The target is an HMA domain-containing protein from Bacteroidia: MSAATDHRQIKVSGNCEMCKDRIETAAKSVSGVASAEWSSETKMLHVQFDGAKTNSDAIQKAIAKVGHDTEKYKATDAVYKELPECCLYRK

The starting design is a 91-residue minibinder: SNERRERIRRLLRRARINLAALERAMREDRDDPEVLLREFKFLIYYRRDLARHLGEERLVRRYERFIKRKSISFEEIERVRREVERFLRRQ

Backbone model:
Amino acid sequence: MSAATDHRQIKVSGNCEMCKDRIETAAKSVSGVASAEWSSETKMLHVQFDGAKTNSDAIQKAIAKVGHDTEKYKATDAVYKELPECCLYRK
Amino acid sequence: SNERRERIRRLLRRARINLAALERAMREDRDDPEVLLREFKFLIYYRRDLARHLGEERLVRRYERFIKRKSISFEEIERVRREVERFLRRQ
Repeated sequence: MSAATDHRQIKVSGNCEMCKDRIETAAKSVSGVASAEWSSETKMLHVQFDGAKTNSDAIQKAIAKVGHDTEKYKATDAVYKELPECCLYRK
Repeated sequence: SNERRERIRRLLRRARINLAALERAMREDRDDPEVLLREFKFLIYYRRDLARHLGEERLVRRYERFIKRKSISFEEIERVRREVERFLRRQ
């Protein structure tokens, strides 16, 4: 039986449907994440996770590692520059 | 230019990484069409960007059609994978 499920909304930079797929896949790769849904309209990621297994910081770090800036953690320039061109969101 | 050449180099590296990821999904997630489609599109975005930079306009249009697909058969993935593999080998 899982522990209480935490819900968080996290701002995540991105432009398009491929960004949505990458962001959600990265979030879901973190053990303890039950669901992740990002909107290109709001730039908000809605996550549900087991707080006994993970937390918002770990989820944000995983997303930044694949090239998408979060509220607390930014992708390195090197990783960002390797995104497909439709996903380059920095001005 | 140096910037264009560096971008092509980065795109080639990313395409090779995503080719390996697609090949792994085809071996390990054969019965999971969502995983296969996602990994396929991750590869195709980079191949499309390469086609654009190399002036391969017919291929850009072909790959954009693949990006819009809601489903794709294993056979079709394998055919396109081989096309991308051959391209990357010549680079």

The site has two parts. One helical stretch of the target presents M18, D21, R22 and T25, while the segment from K81 to C86 sets two acidic residues, E82 and E85, around the nonpolar L83 and P84. Binder helix 1 meets the glutamates with arginines, and helix 2 spans both parts with aromatic and polar side chains.

All structures and binding changes here are computed predictions for each variant's interface, not measurements. Each mutant is made from and compared with the reference, the best design so far.

## Mutant 1: R10Y, R13L, D49F

The predicted effect of R10Y, R13L and D49F on affinity is strongly detrimental. In the reference, binder R10 rests against target K81 and E82, R13 forms a salt bridge with E82, and D49 hydrogen-bonds to the E85 backbone. Leucine and phenylalanine cannot make those polar bonds, although the mutant is placed too uncertainly to read new contacts.

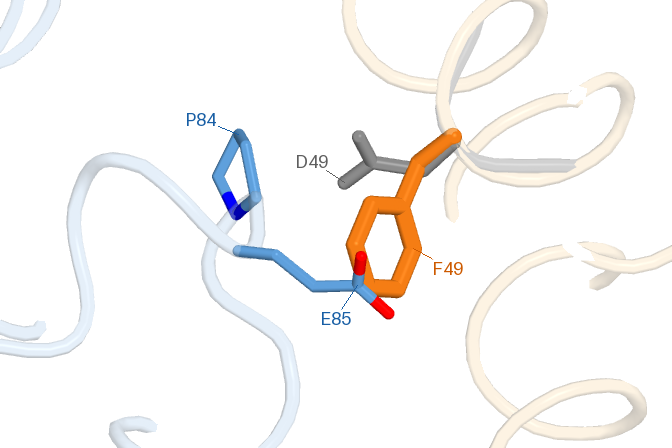
D49F is overlaid on the reference pose, with the old side chain gray, the new one orange, and target P84 and E85 blue. Each close-up shows one of several predicted models, with close polar atoms joined by dashes; the discussion ignores those that don't recur across predictions.

## Mutant 2: D49E, I72M

Carrying D49E and I72M, the binder is predicted to fall far short of the reference. Binder I72, in a loop, has no stable target contact, so suspicion falls on position 49. Glutamate keeps the charge, but its extra methylene may spoil the bond to the target's E85 backbone.

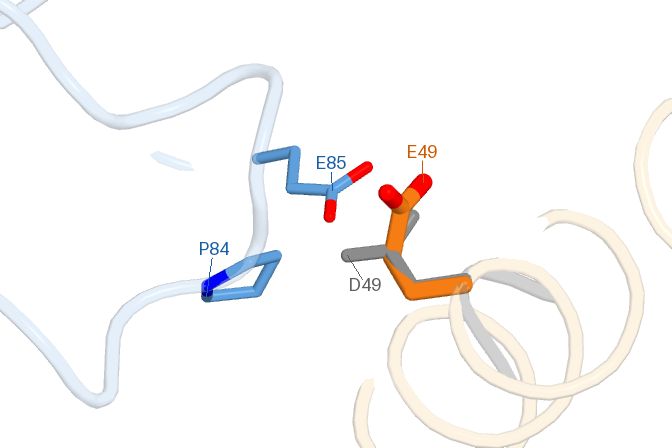
D49E is overlaid on the reference pose beside target P84 and E85.

## Mutant 3: R4D, D49E

The R4D and D49E substitutions sharply reduce predicted affinity. Binder R4 makes no lasting contact with the target. A second loss with D49E suggests that side-chain length matters there, though R4D also makes the binder less positive toward an acidic site.

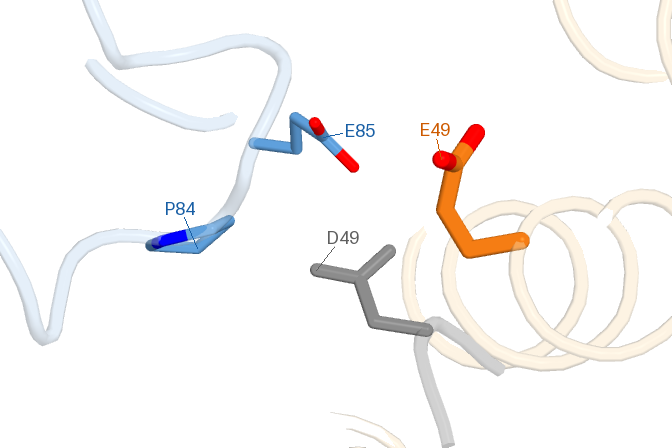
D49E is shown with target P84 and E85.

## Mutant 4: L11I, R13H, R14H

Modelling places L11I, R13H and R14H far below the reference. Binder L11 only grazes target E85, but R13 and R14 both form salt bridges with E82. Histidine, shorter and mostly neutral, probably replaces neither.

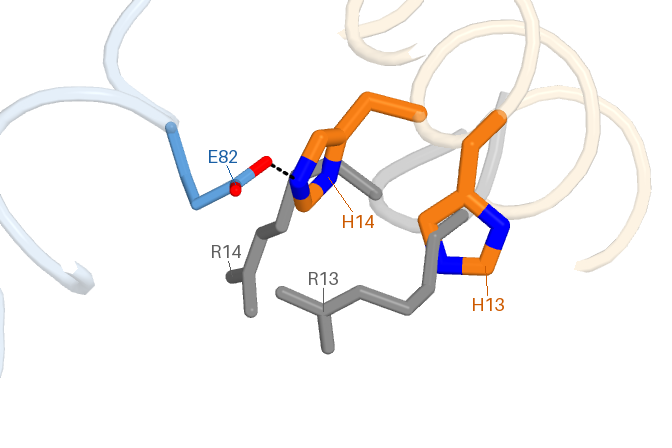
R14H and R13H are shown with target E82.

## Mutant 5: K41I, Y45I, D49R

With K41I, Y45I and D49R in place, predicted binding is much weaker. Binder K41 has no regular partner, while Y45 lies against target M18, P84 and C86. Arginine at 49 might seem a good match for target E85, but it cannot accept a backbone hydrogen bond as aspartate can. Its effect cannot be separated from those of the isoleucines.

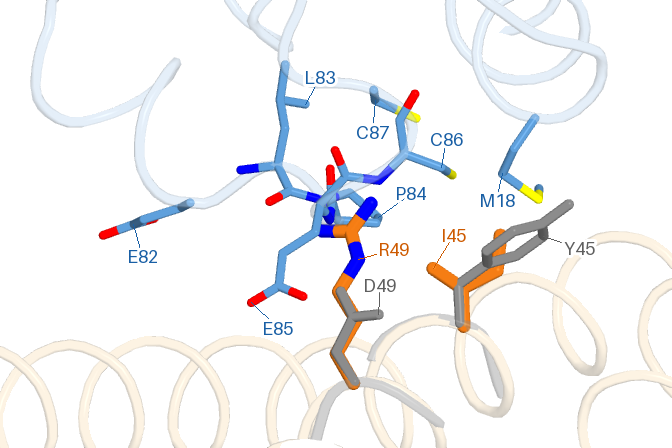
D49R and Y45I are overlaid on the reference pose with target M18, E82, L83, P84, E85, C86 and C87.

## Mutant 6: Y45G, R48H, D49E

The expected effect of Y45G, R48H and D49E is a large loss of affinity. Binder R48 only brushes target C86. Glycine at 45 removes the side chain covering target M18 and P84 and may loosen helix 2, and D49E again accompanies a loss.

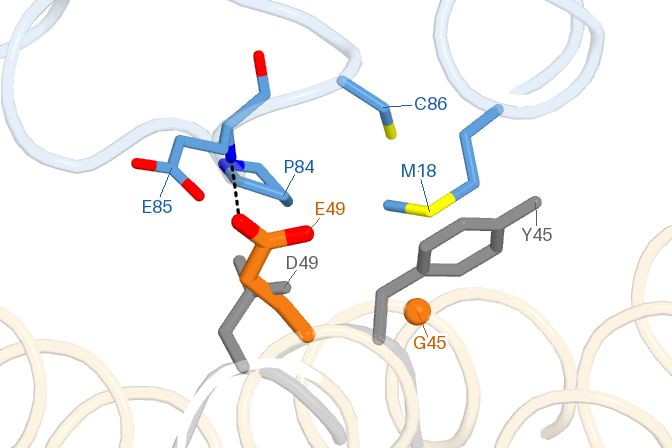
D49E and Y45G are shown with target M18, P84, E85 and C86.

## Mutant 7: R13V, K41R, R52I

The binder carrying R13V, K41R and R52I underperforms the reference in predicted binding. Nonpolar residues replace binder R13 and R52, which pair with target E82 and E85 respectively. The conservative mutation at 41 apparently does not compensate.

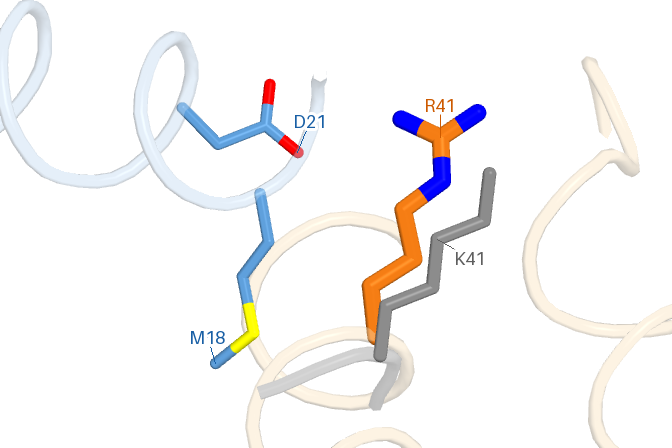
K41R is shown with target M18 and D21.

## Mutant 8: R7S, Y45R

The R7S and Y45R substitutions greatly reduce modelled affinity. Serine cannot keep binder R7's salt bridge to target E85, and arginine at 45 brings a charge to the nonpolar patch of target M18, P84 and C86. Either could account for the loss.

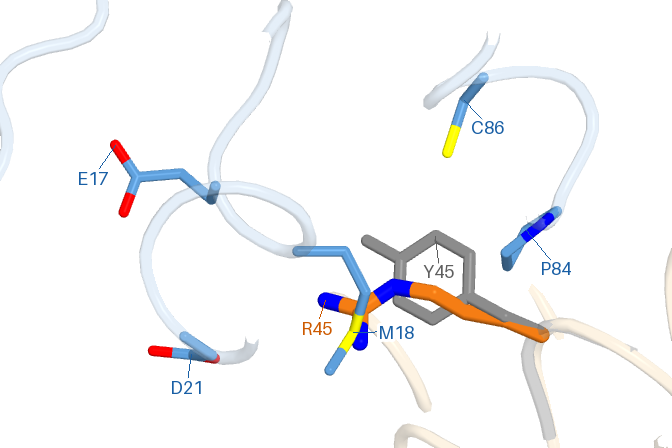
Y45R is overlaid on the reference pose with target E17, M18, D21, P84 and C86.

## Mutant 9: R10K, R13H

The prediction puts R10K and R13H far below the reference. Lysine keeps the charge of binder R10 but lacks its flat guanidinium, and may fit less well against target K81 and E82. Histidine at 13 probably gives up the salt bridge to E82.

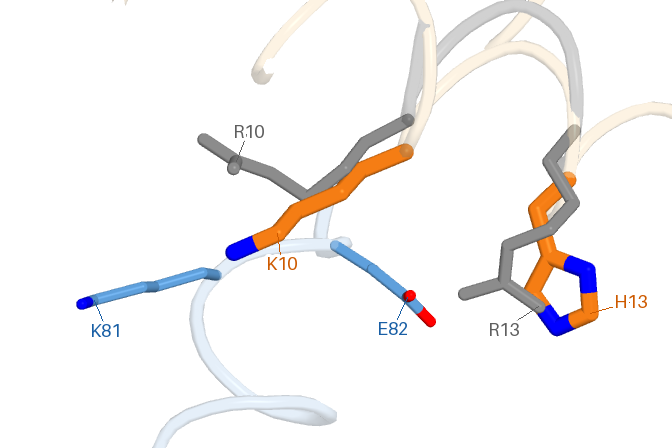
R10K and R13H are shown with target K81 and E82.

## Mutant 10: R48Q, D49N

With R48Q and D49N, the target is expected to be held much less well. Asparagine keeps the size of binder D49 and removes its like-charge encounter with target E85, which looks attractive. The loss suggests that the carboxylate's backbone bond is worth that repulsion, although R48 may matter more than its marginal contact implies.

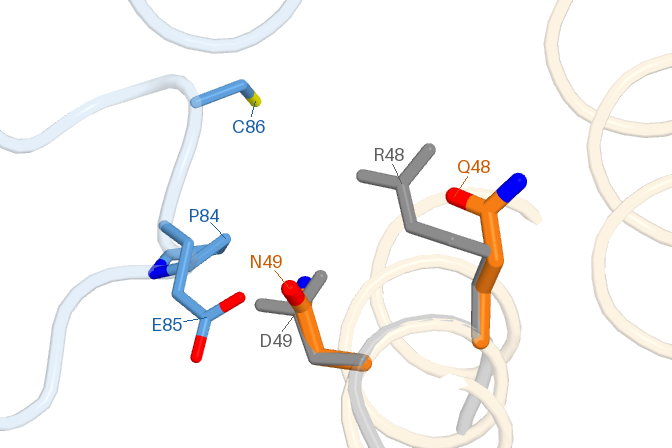
D49N and R48Q are overlaid on the reference pose with target P84, E85 and C86.

## Mutant 11: R7Y, R10D, R14H

The computed effect of R7Y, R10D and R14H on affinity is severely detrimental. Binder helix 1 loses arginines that engage target K81, E82 and E85, and the new aspartate would sit near E82, where repulsion is likely.

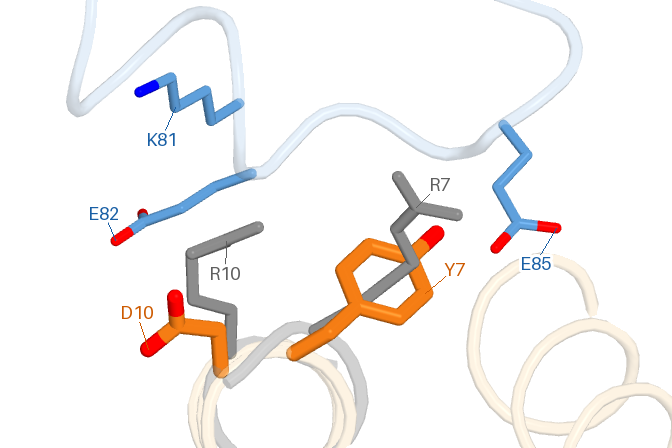
R7Y and R10D are overlaid on the reference pose with target K81, E82 and E85.

## Mutant 12: R38T, Y46M

Carrying R38T and Y46M, the binder is predicted to bind far less well. Binder R38 leans on target T25, while Y46 hydrogen-bonds to the E82 backbone and nestles against E82, L83 and P84. Methionine has neither ring nor hydroxyl, and threonine may be too short to reach T25.

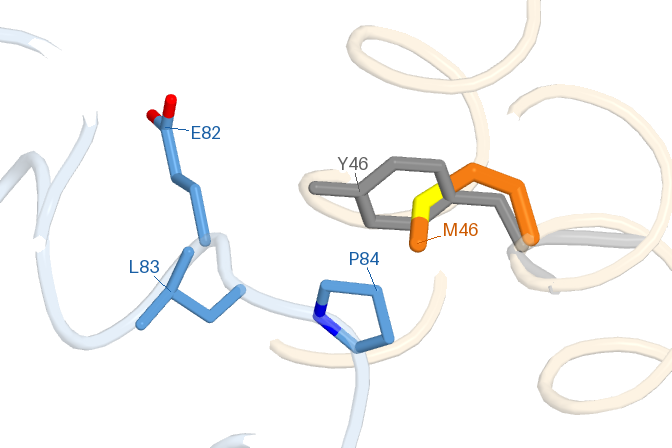
Y46M is overlaid on the reference pose with target E82, L83 and P84.

## Mutant 13: R7E, R13S

The R7E and R13S substitutions lower predicted affinity steeply. Binder position 7 now offers target E85 a like charge in place of a salt bridge, and serine at 13 has no charge to pair with target E82.

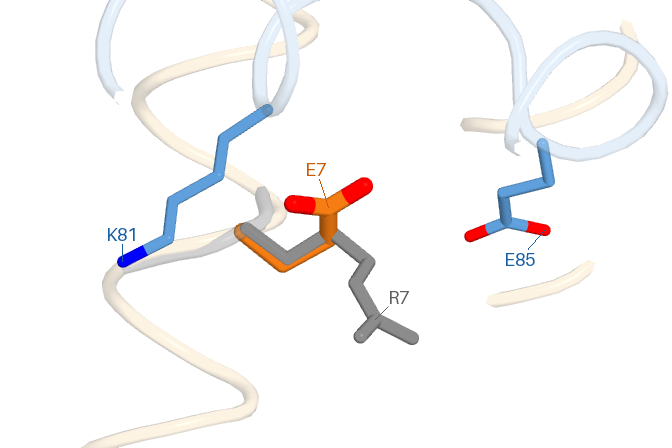
R7E is overlaid on the reference pose with target K81 and E85.

## Mutant 14: Y45V, R62E

Modelling places Y45V and R62E far above the reference, and both are carried forward. Binder V45 keeps the contacts with target M18 and P84 but leaves C86. Elsewhere, binder I67 reaches M18, and H53 no longer rests against E85. Position 62, on helix 3, has no stable target contact before or after.

A compact nonpolar residue at 45 may let helix 2 seat better. Valine is not tested alone, however, and the similar isoleucine appears in a losing mutant, perhaps because D49R comes with it.

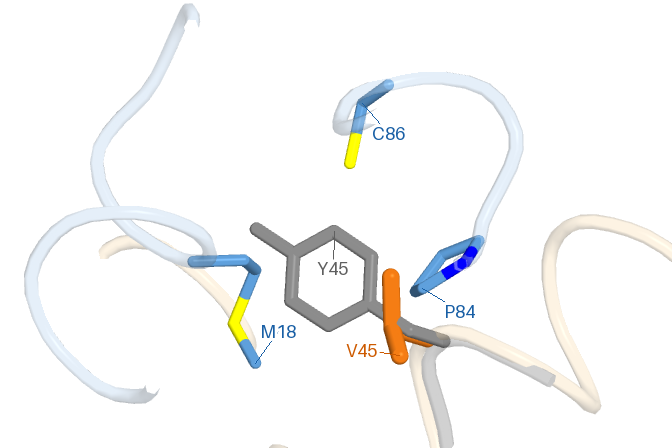
Y45V is shown with target M18, P84 and C86.

## Mutant 15: R14Q, K41W, F42Y

With R14Q, K41W and F42Y in place, predicted binding improves, and this mutant becomes the reference. Binder K41 touches target M18 in the outgoing reference, whereas tryptophan spreads across E17, M18 and D21. Binder Y42 stays against M18 and D21, loses R22, and gains a hydrogen bond to D21. Binder Q14 trades the salt bridge with target E82 for a hydrogen bond.

Binder R38 also gains a salt bridge to D21, while I67 leaves M18. The richer network around D21 plausibly explains the gain, though no single mutation can be credited.

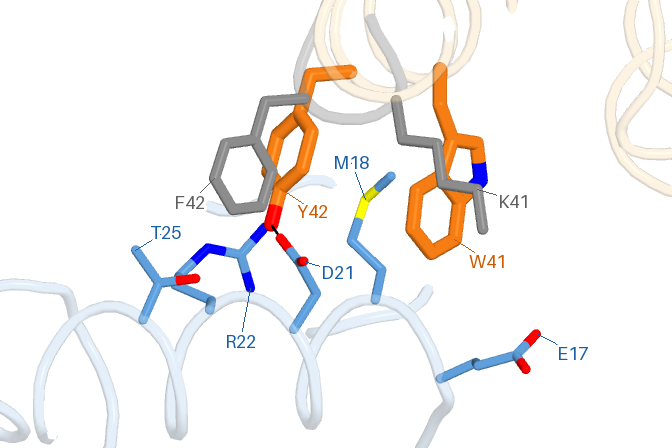
F42Y and K41W are shown with target E17, M18, D21, R22 and T25.

## Mutant 16: Y42A, Y46S, D49N

The predicted effect of Y42A, Y46S and D49N is a heavy loss of affinity. Small residues replace the binder rings that cover target M18, L83 and P84 and bond to D21 and the E82 backbone. With D49 altered too, helix 2 probably loses its hold on both parts of the site.

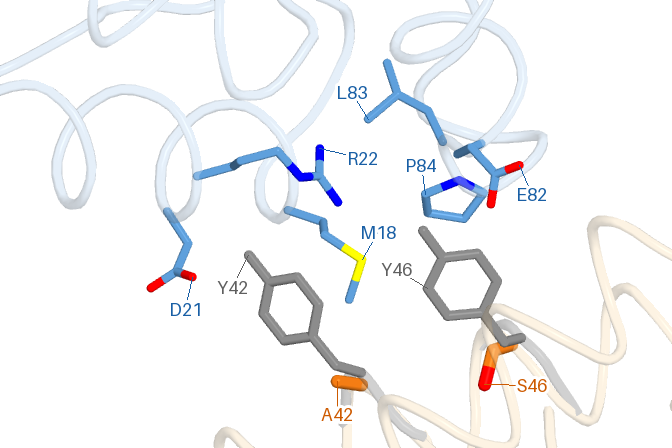
Y42A and Y46S are overlaid on the reference pose with target M18, D21, R22, E82, L83 and P84.

## Mutant 17: R13K, R38V, Y42F

The binder carrying R13K, R38V and Y42F falls far behind the reference in modelled binding. Valine cannot reproduce binder R38's salt bridge to target D21 or its hydrogen bond to T25, and phenylalanine has no hydroxyl for D21. Since F42 serves in earlier references, R38V or lysine's shorter reach toward target E82 may share the blame.

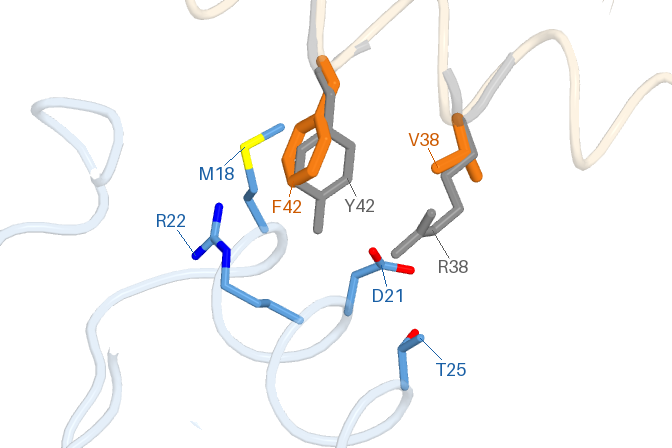
Y42F and R38V are overlaid on the reference pose with target M18, D21, R22 and T25.

## Mutant 18: E39A, E62K, V80A

The E39A, E62K and V80A substitutions enhance predicted affinity and are kept. These binder positions, on helices 2, 3 and 4, make no consistent target contact before or after, so contacts do not explain the gain. A more positive binder may suit the acidic site, although the earlier gain with R62E runs the other way.

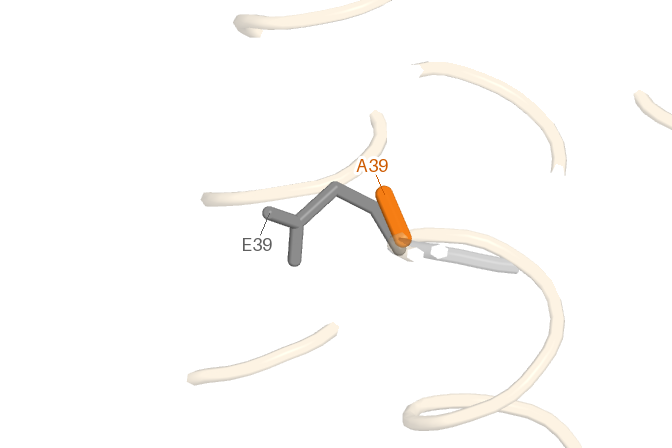
E39A is shown with no target residue near enough to draw.

## The resulting design

Mutant 18 is the best overall and is predicted to bind far better than the start. It carries R14Q, E39A, K41W, F42Y, Y45V, R62K and V80A, and its interface is modelled with confidence.

Its sequence is: SNERRERIRRLLRQARINLAALERAMREDRDDPEVLLRAFWYLIVYRRDLARHLGEERLVRKYERFIKRKSISFEEIERARREVERFLRRQ

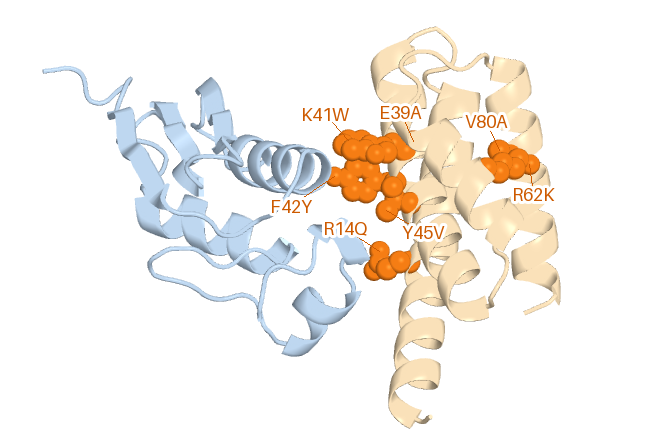
The final complex is shown with the target pale blue, the binder pale orange, and side chains that differ from the start as orange spheres.

## What this target wants

The predictions favor arginines around the target's glutamates: binder R7 and R52 at E85, R13 at E82, and R10 against K81 and E82. Hydrogen bonds from binder Q14 to E82 and H53 to E85 complete this polar rim. They also favor keeping binder Y46 and D49, which bond to the target backbone at E82 and E85.

Around target M18 and D21, the preferred combination is a broad aromatic at binder position 41, tyrosine at 42 and arginine at 38, with a compact valine at 45 touching both M18 and P84.

The predictions argue against stripping or reversing the charges that face the glutamates, shrinking the tyrosines at 42 and 46, putting glycine or arginine at 45, and replacing D49, even with glutamate or asparagine. Every mutant combines several mutations, so each single-position preference remains an inference.